Researcher: The target is an HTH iclR-type domain-containing protein from Halobacteria: MRKSGSWMTIWDDRILEYIRKEDSGSPKQLAESGYVRVSKSHVSRRLRTLAEHGLLTHLGNGVYVITERGEAYLDGELDTGEAGSDASLEADSGNGDGNEG

The starting nanobody, numbered sequentially like the target, is: EVQLVESGGGVVQPGGSLRLSCAASGFTISSYSMYWYRQAAGIERELIATILKNGSIYYVDSVKGRFTISRDNSENTMYLQMNSLRAEDTGLYYCARYDRRGPATFYWGQGTLVTVSS

This is the structural model for those sequences.
Amino acid sequence: MRKSGSWMTIWDDRILEYIRKEDSGSPKQLAESGYVRVSKSHVSRRLRTLAEHGLLTHLGNGVYVITERGEAYLDGELDTGEAGSDASLEADSGNGDGNEG
Amino acid sequence: EVQLVESGGGVVQPGGSLRLSCAASGFTISSYSMYWYRQAAGIERELIATILKNGSIYYVDSVKGRFTISRDNSENTMYLQMNSLRAEDTGLYYCARYDRRGPATFYWGQGTLVTVSS
Repeated sequence: MRKSGSWMTIWDDRILEYIRKEDSGSPKQLAESGYVRVSKSHVSRRLRTLAEHGLLTHLGNGVYVITERGEAYLDGELDTGEAGSDASLEADSGNGDGNEG
Repeated sequence: EVQLVESGGGVVQPGGSLRLSCAASGFTISSYSMYWYRQAAGIERELIATILKNGSIYYVDSVKGRFTISRDNSENTMYLQMNSLRAEDTGLYYCARYDRRGPATFYWGQGTLVTVSS
């Protein structure tokens, strides 16, 4: 069971699933994939937000790949509600939200 | 059994070059997307380059134009040619294989140390 933080939207899971399946993803690819029913610009915002929370890495030219944290989230092994946002007591606090082991 | 062994790290002056190797065993390297990561002290691992199974190659902006990823399928080995090295390139360099079957995981090598010092 996945444990989704309040910052996540219903499309984020499908975006991550697409990227895990296809090894990479861009806003255009995702908007045309059938995995989501939102615009390319909406997908672009979600990709950036997922990367800021450490679930994806941006490779440049709008291409993203999944991280170990993103894989852990999809497998129900990571709770994104606290670990990647202000709950790390470091809302600061400058805790580097993408920090992971 | 899947194994990845990085080599080719060392100490080099700024502006110098190194070529890293990632020797793979237990799988065919061209059948998987392959990744180079690096980890500087006090920082989490960061992805720097990838060669996807379809052959597409991507680099993060900080290394674009200086690093070149490649693979030699006959040797089952991936390479990272690093030119114009800078102090901020110092760190442990890891190769990784993405594995989406079963529990989705990355397989990691042990890392090879690159030190760029003046």

Modeller: All structures and binding outcomes here are predictions from a modelled interface, not measurements.

Researcher: The first candidate is F106D, in the binder's CDR3. What does F106 touch, and how does the change fare?

Modeller: The start has no reliable pose, so its contacts are unknown. The change is predicted to be deleterious. This candidate cannot be placed reliably either, leaving no contacts to explain why.

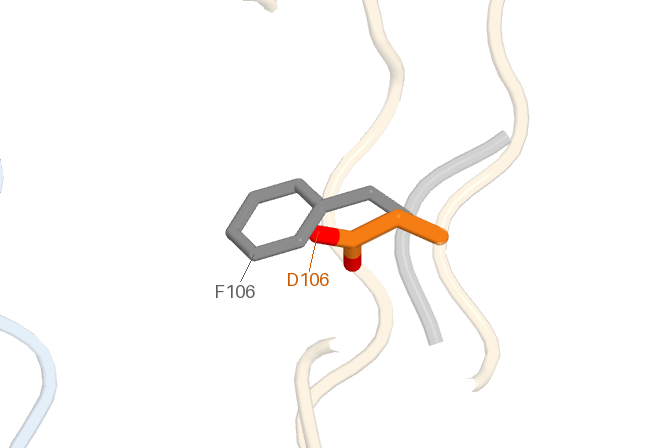
Binder change F106D in overlay, old side chain gray and new orange, with no target residue (otherwise blue) near enough to draw. Each close-up shows one of several predicted models, with close polar atoms joined by dashes; the description keeps to bonds found in a majority of the models.

Researcher: What about S33D+F106D, which also alters CDR1 of the start?

Modeller: It too is a poorer predicted binder than the start. The pose remains uncertain, and the part S33D plays is unclear.

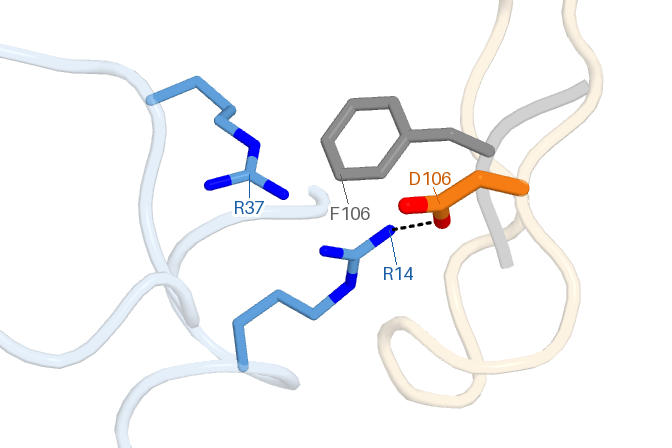
F106D with the old binder overlaid on the new pose, beside target R14 and R37.

Researcher: And R100G, in CDR3 of the start?

Modeller: This is predicted to be strongly beneficial and becomes the best design so far. A credible pose appears, with G100 just brushing target R20 and D23. Removing a long, positive side chain probably eases crowding and repulsion near target R20, and glycine may let the loop bend more easily.

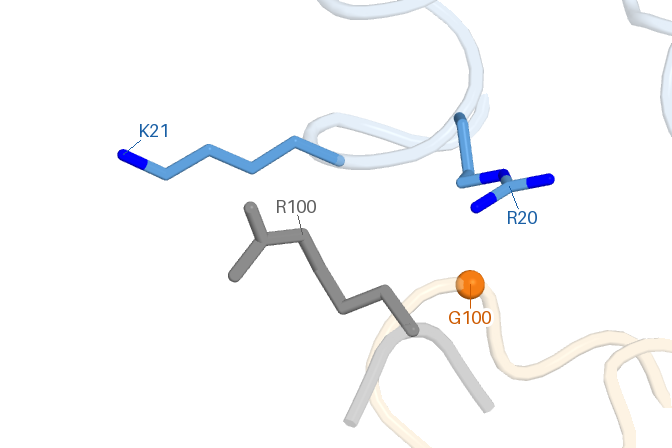
R100G beside target R20 and K21.

Researcher: With R100G kept, binder T105 in CDR3 rests against target E71. What does T105R do?

Modeller: It gives a better predicted binder and is carried forward. R105 still lies against target E71 and forms salt bridges with it and D75, both helical residues. Reaching this acidic pair seems to outweigh the nearby positive charge of target R20 and the loss of binder F106's contact with E71.

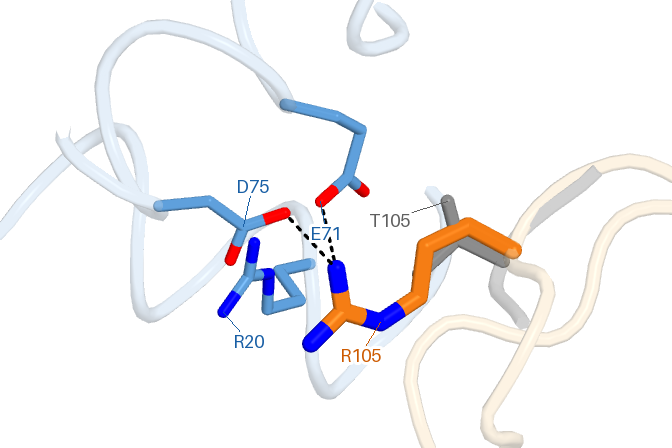
T105R with target R20, E71 and D75.

Researcher: The best design so far is now R100G+T105R. Its CDR3 residue Y98 contacts target D23, I66 and E71, and hydrogen-bonds to E71 and the R20 backbone. How does Y98F compare?

Modeller: It is a far poorer predicted binder. F98 lies against all those residues but makes neither hydrogen bond. The missing hydroxyl is the likely cause, and added contacts, from binder Y35 to target V65 and binder F106 to target E71, do not compensate.

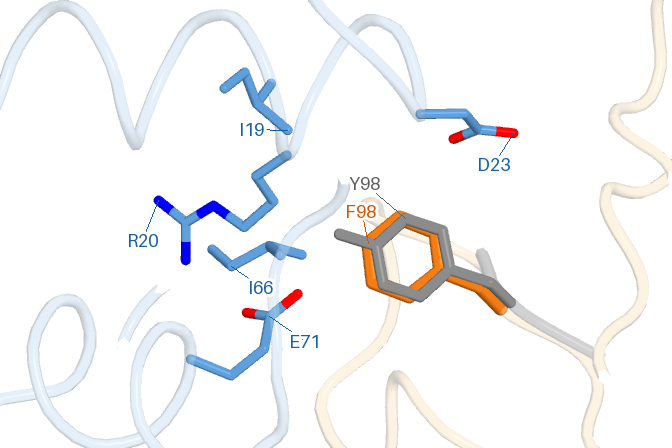
Y98F among target I19, R20, D23, I66 and E71.

Researcher: Binder G100 only grazes target R20. What happens with G100R?

Modeller: The reversal is predicted to be strongly deleterious. R100 presses against target R20, again suggesting that bulk and positive charge fit badly here.

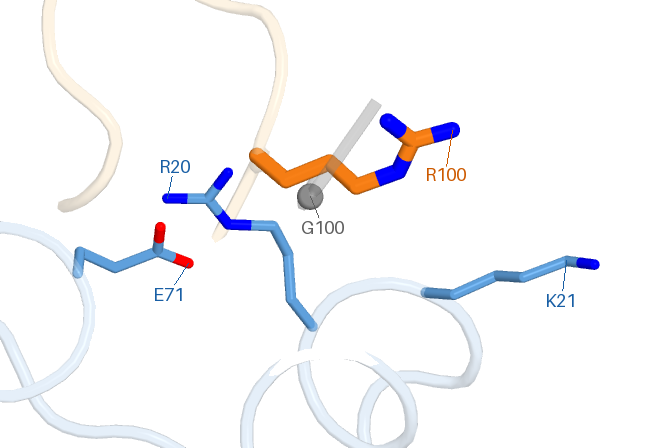
G100R near target R20, K21 and E71.

Researcher: Y98D+G100R replaces both that glycine and the tyrosine linking target R20 and E71. What is the result?

Modeller: A much poorer predicted binder, in a different pose. D98 meets target T67 and E68, hydrogen-bonding to the E68 backbone, while R100 forms salt bridges with target E68, D75 and E77. These apparently cannot replace the earlier arrangement.

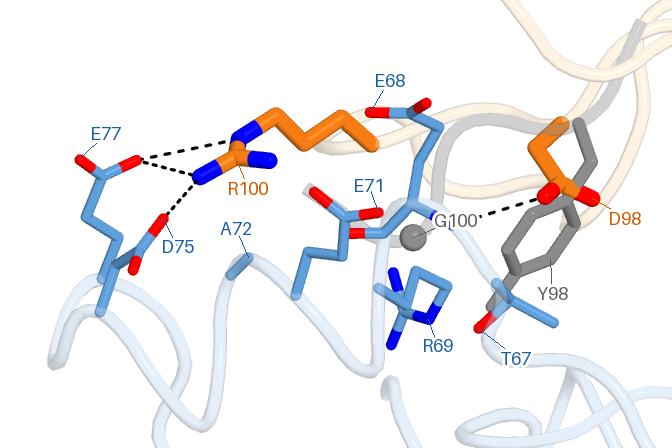
Y98D+G100R overlaid in the new pose, with target residues including T67, E68, D75 and E77.

Researcher: What if Y98N alone replaces the ring lying on target D23, I66 and E71?

Modeller: That is predicted to be highly deleterious. N98 scarcely reaches target D23 and the pose shifts, separating binder K53 from target D23 and binder R105 from target E71. Asparagine is polar, but probably too short to span the site.

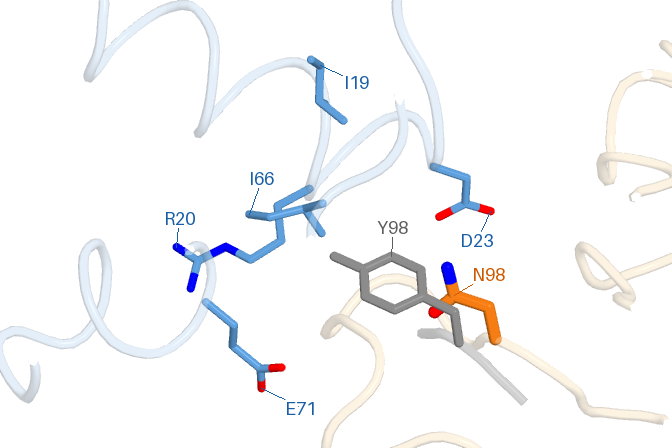
Y98N among target I19, R20, D23, I66 and E71.

Researcher: In CDR1, binder S33 touches and hydrogen-bonds to target D23, a loop residue. How does S33E fare?

Modeller: It is a far poorer predicted binder, with no dependable pose. Glutamate would presumably put a larger, negative side chain against the aspartate that serine's small hydroxyl suits.

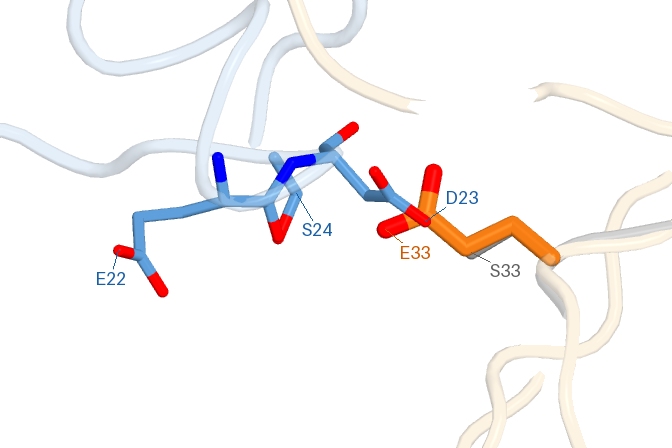
S33E laid onto the earlier pose, beside target E22, D23 and S24.

Researcher: Binder F106 sits against target T67 and E68. What about F106T?

Modeller: The change is predicted to be strongly deleterious, and the binder's placement becomes uncertain. Threonine likely offers too little surface to stand in for the ring.

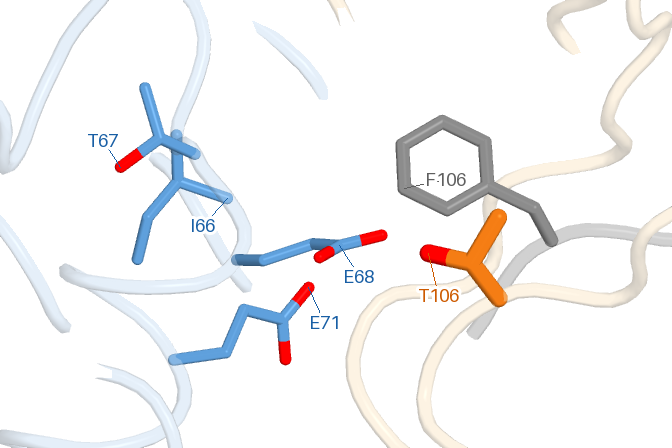
F106T with target I66, T67, E68 and E71.

Researcher: Y98H+G100A alters the tyrosine bonded to target R20 and E71, and the glycine beside R20. How does it compare?

Modeller: The pair makes a much poorer predicted binder. H98 keeps the target I66 contact and E71 hydrogen bond but loses D23 and the R20 backbone, while A100 leans on target R20. The shorter ring, the added methyl or both could be responsible.

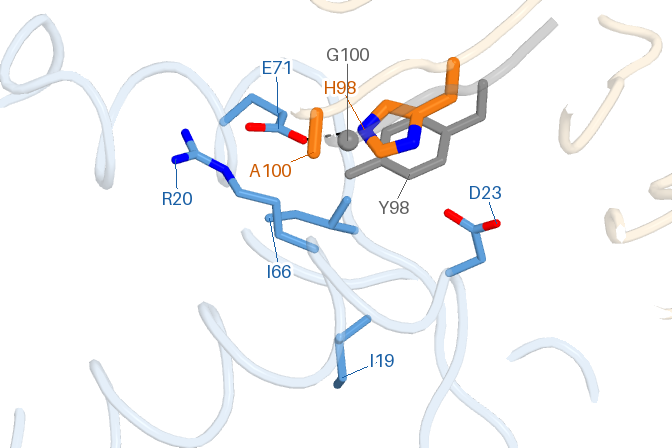
Y98H+G100A among target I19, R20, D23, I66 and E71.

Researcher: Binder L52, in CDR2, skims target D23, S24 and V65, as G100 skims target R20. What does L52S+G100K do?

Modeller: It is predicted to be highly deleterious. The binder sits differently, with S52 against target D23 and K100 salt-bridged to target E71. Neither change is isolated, though the result fits a preference for glycine at 100.

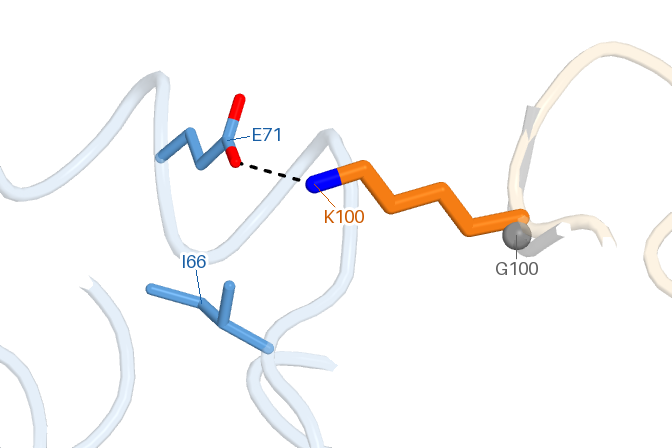
G100K overlaid in the new pose, with target I66 and E71.

Researcher: Binder Y35, in CDR1, makes only glancing contact with target D23 and V65. And Y35V?

Modeller: That candidate is a far poorer predicted binder and lacks a trustworthy pose. Such light contacts do not explain so large an effect.

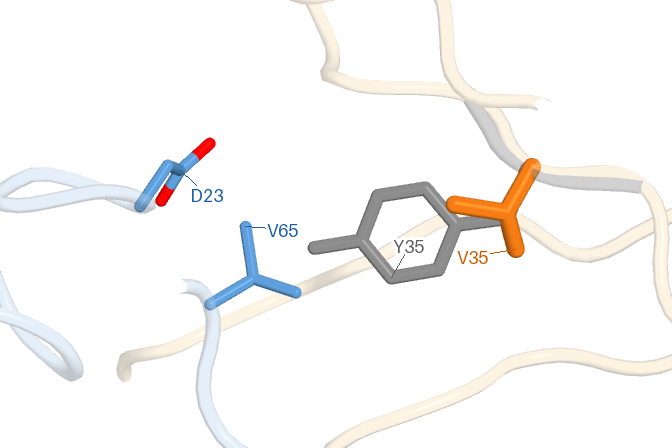
Y35V laid onto the earlier pose, near target D23 and V65.

Researcher: Binder T50, in CDR2, rests on the target's strand residue L59. How does T50Y fare?

Modeller: It is predicted to be strongly deleterious. Y50 meets target V63 instead, in another pose, suggesting that the ring is too large for the space beside L59.

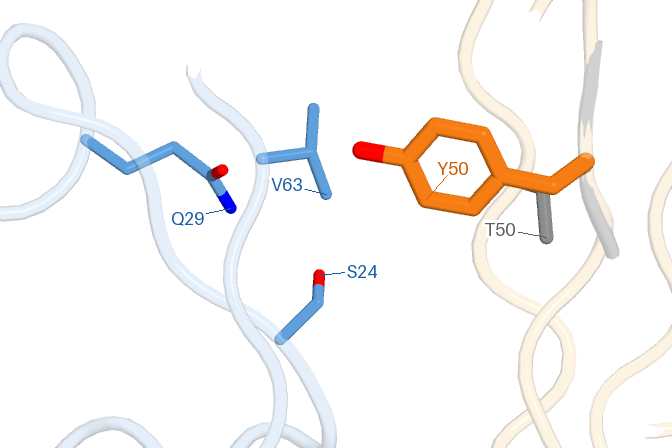
T50Y overlaid in the new pose, with target S24, Q29 and V63.

Researcher: Returning to the binder's ring against target T67 and E68, what about F106L?

Modeller: Leucine gives a much poorer predicted binder that cannot be placed with confidence. Taken with threonine, this suggests that the position needs a broad, flat ring, and that being hydrophobic is not enough.

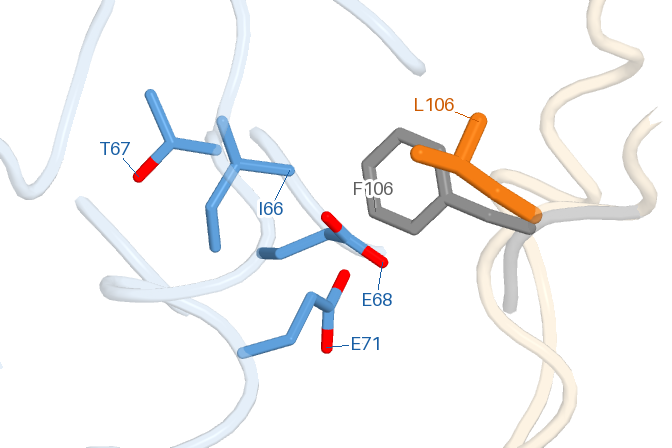
F106L laid onto the earlier pose, with target I66, T67, E68 and E71.

Researcher: Binder Y59, in CDR2, brushes target L59, while Y98 spans target R20 to E71. What comes of Y59F+Y98V?

Modeller: Together they are predicted to be highly deleterious, leaving no reliable pose. The other changes at 98 make valine a plausible cause, but Y59F may contribute.

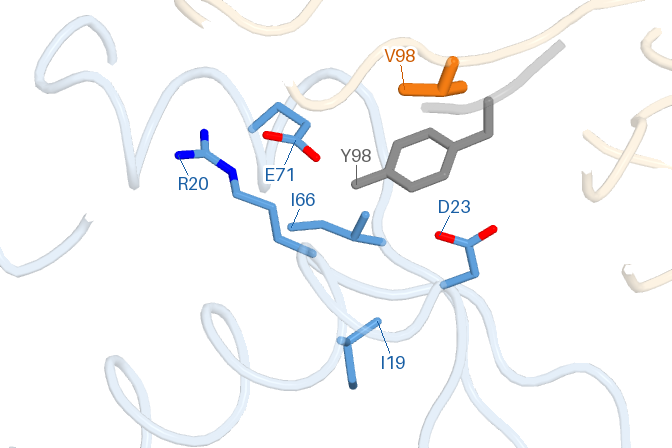
Y98V laid onto the earlier pose, among target I19, R20, D23, I66 and E71.

Researcher: And Y35L, at the binder position that grazes target D23 and V65?

Modeller: It is a far poorer predicted binder. L35 contacts target L59 in a different pose. Since valine also fares badly, the tyrosine may help shape the binder's own binding face.

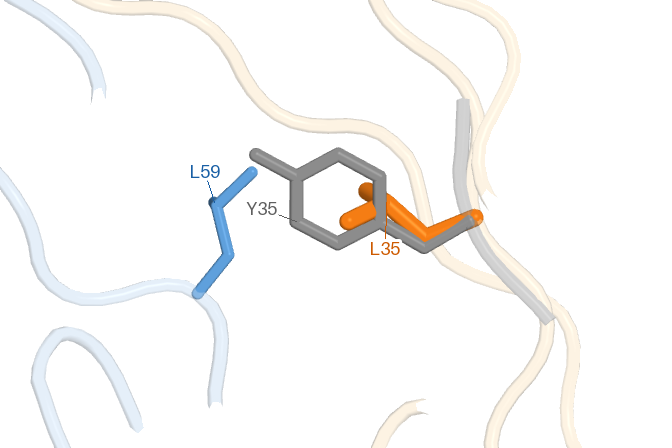
Y35L overlaid in the new pose, beside target L59.

Researcher: In CDR3, binder R101 lies near the like charge of target K21, and binder R105 pairs with target E71 and D75 while close to R20. What does R101E+R105H do?

Modeller: It is predicted to be beneficial, and both changes are kept. E101 rests against target K21, while H105 contacts target E71 and D75 and hydrogen-bonds to D75. Relief from both like-charge encounters may outweigh the lost salt bridges, but neither change can be credited alone.

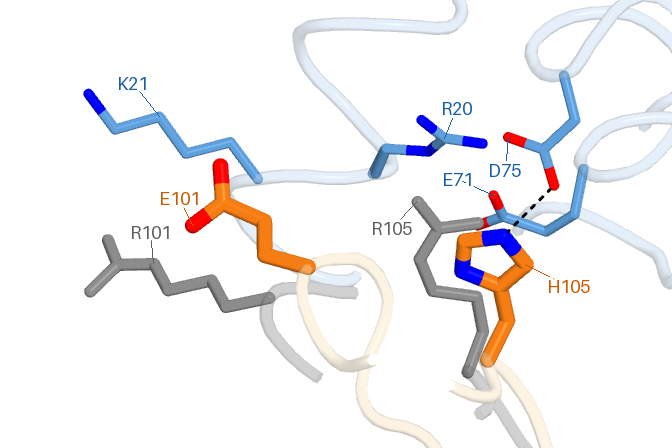
R101E+R105H with target R20, K21, E71 and D75.

Researcher: Which candidate ranks highest overall?

Modeller: R100G+R101E+R105H, a far better predicted binder than the start, with a confidently modelled interface: EVQLVESGGGVVQPGGSLRLSCAASGFTISSYSMYWYRQAAGIERELIATILKNGSIYYVDSVKGRFTISRDNSENTMYLQMNSLRAEDTGLYYCARYDGEGPAHFYWGQGTLVTVSS

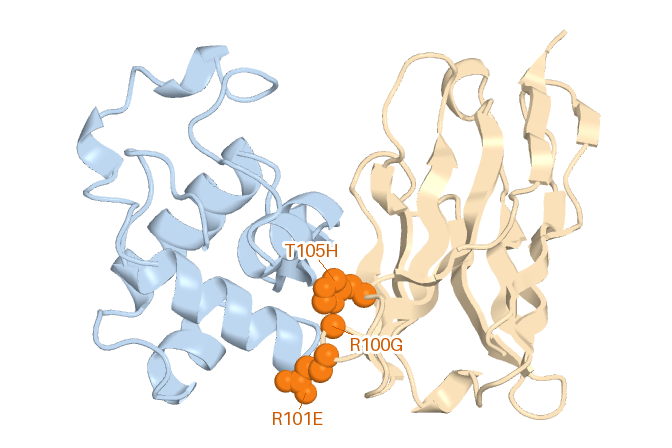
The whole final complex, target pale blue and binder pale orange, with the side chains changed by R100G+R101E+R105H as orange spheres.

Researcher: What does this target want from a binder?

Modeller: The predictions favor tyrosine at binder position 98, lying across target D23, I66 and E71 and hydrogen-bonding to E71, and phenylalanine at 106 against target T67 and E68. They favor a small hydrogen-bond donor at 33 for target D23, compact threonine at 50 against target L59, and tyrosine at 35.

Near target R20 and K21, they favor a CDR3 with little positive charge: glycine at 100, and glutamate at 101 together with histidine at 105, whose polar side chain reaches target D75.

Other modelled contacts are not probed individually. Binder K53 forms a salt bridge with target D23, and binder L52 meets target S24. The binder's L47 and Y58 cover the target's strand residues T57, L59 and V63, and its framework W108 hydrogen-bonds to target E68.

The predictions argue against arginine at 100, glutamate at 33, a bulky ring at 50, losing the hydroxyl at 98, and replacing the aromatic side chains at 35, 98 or 106 with smaller ones.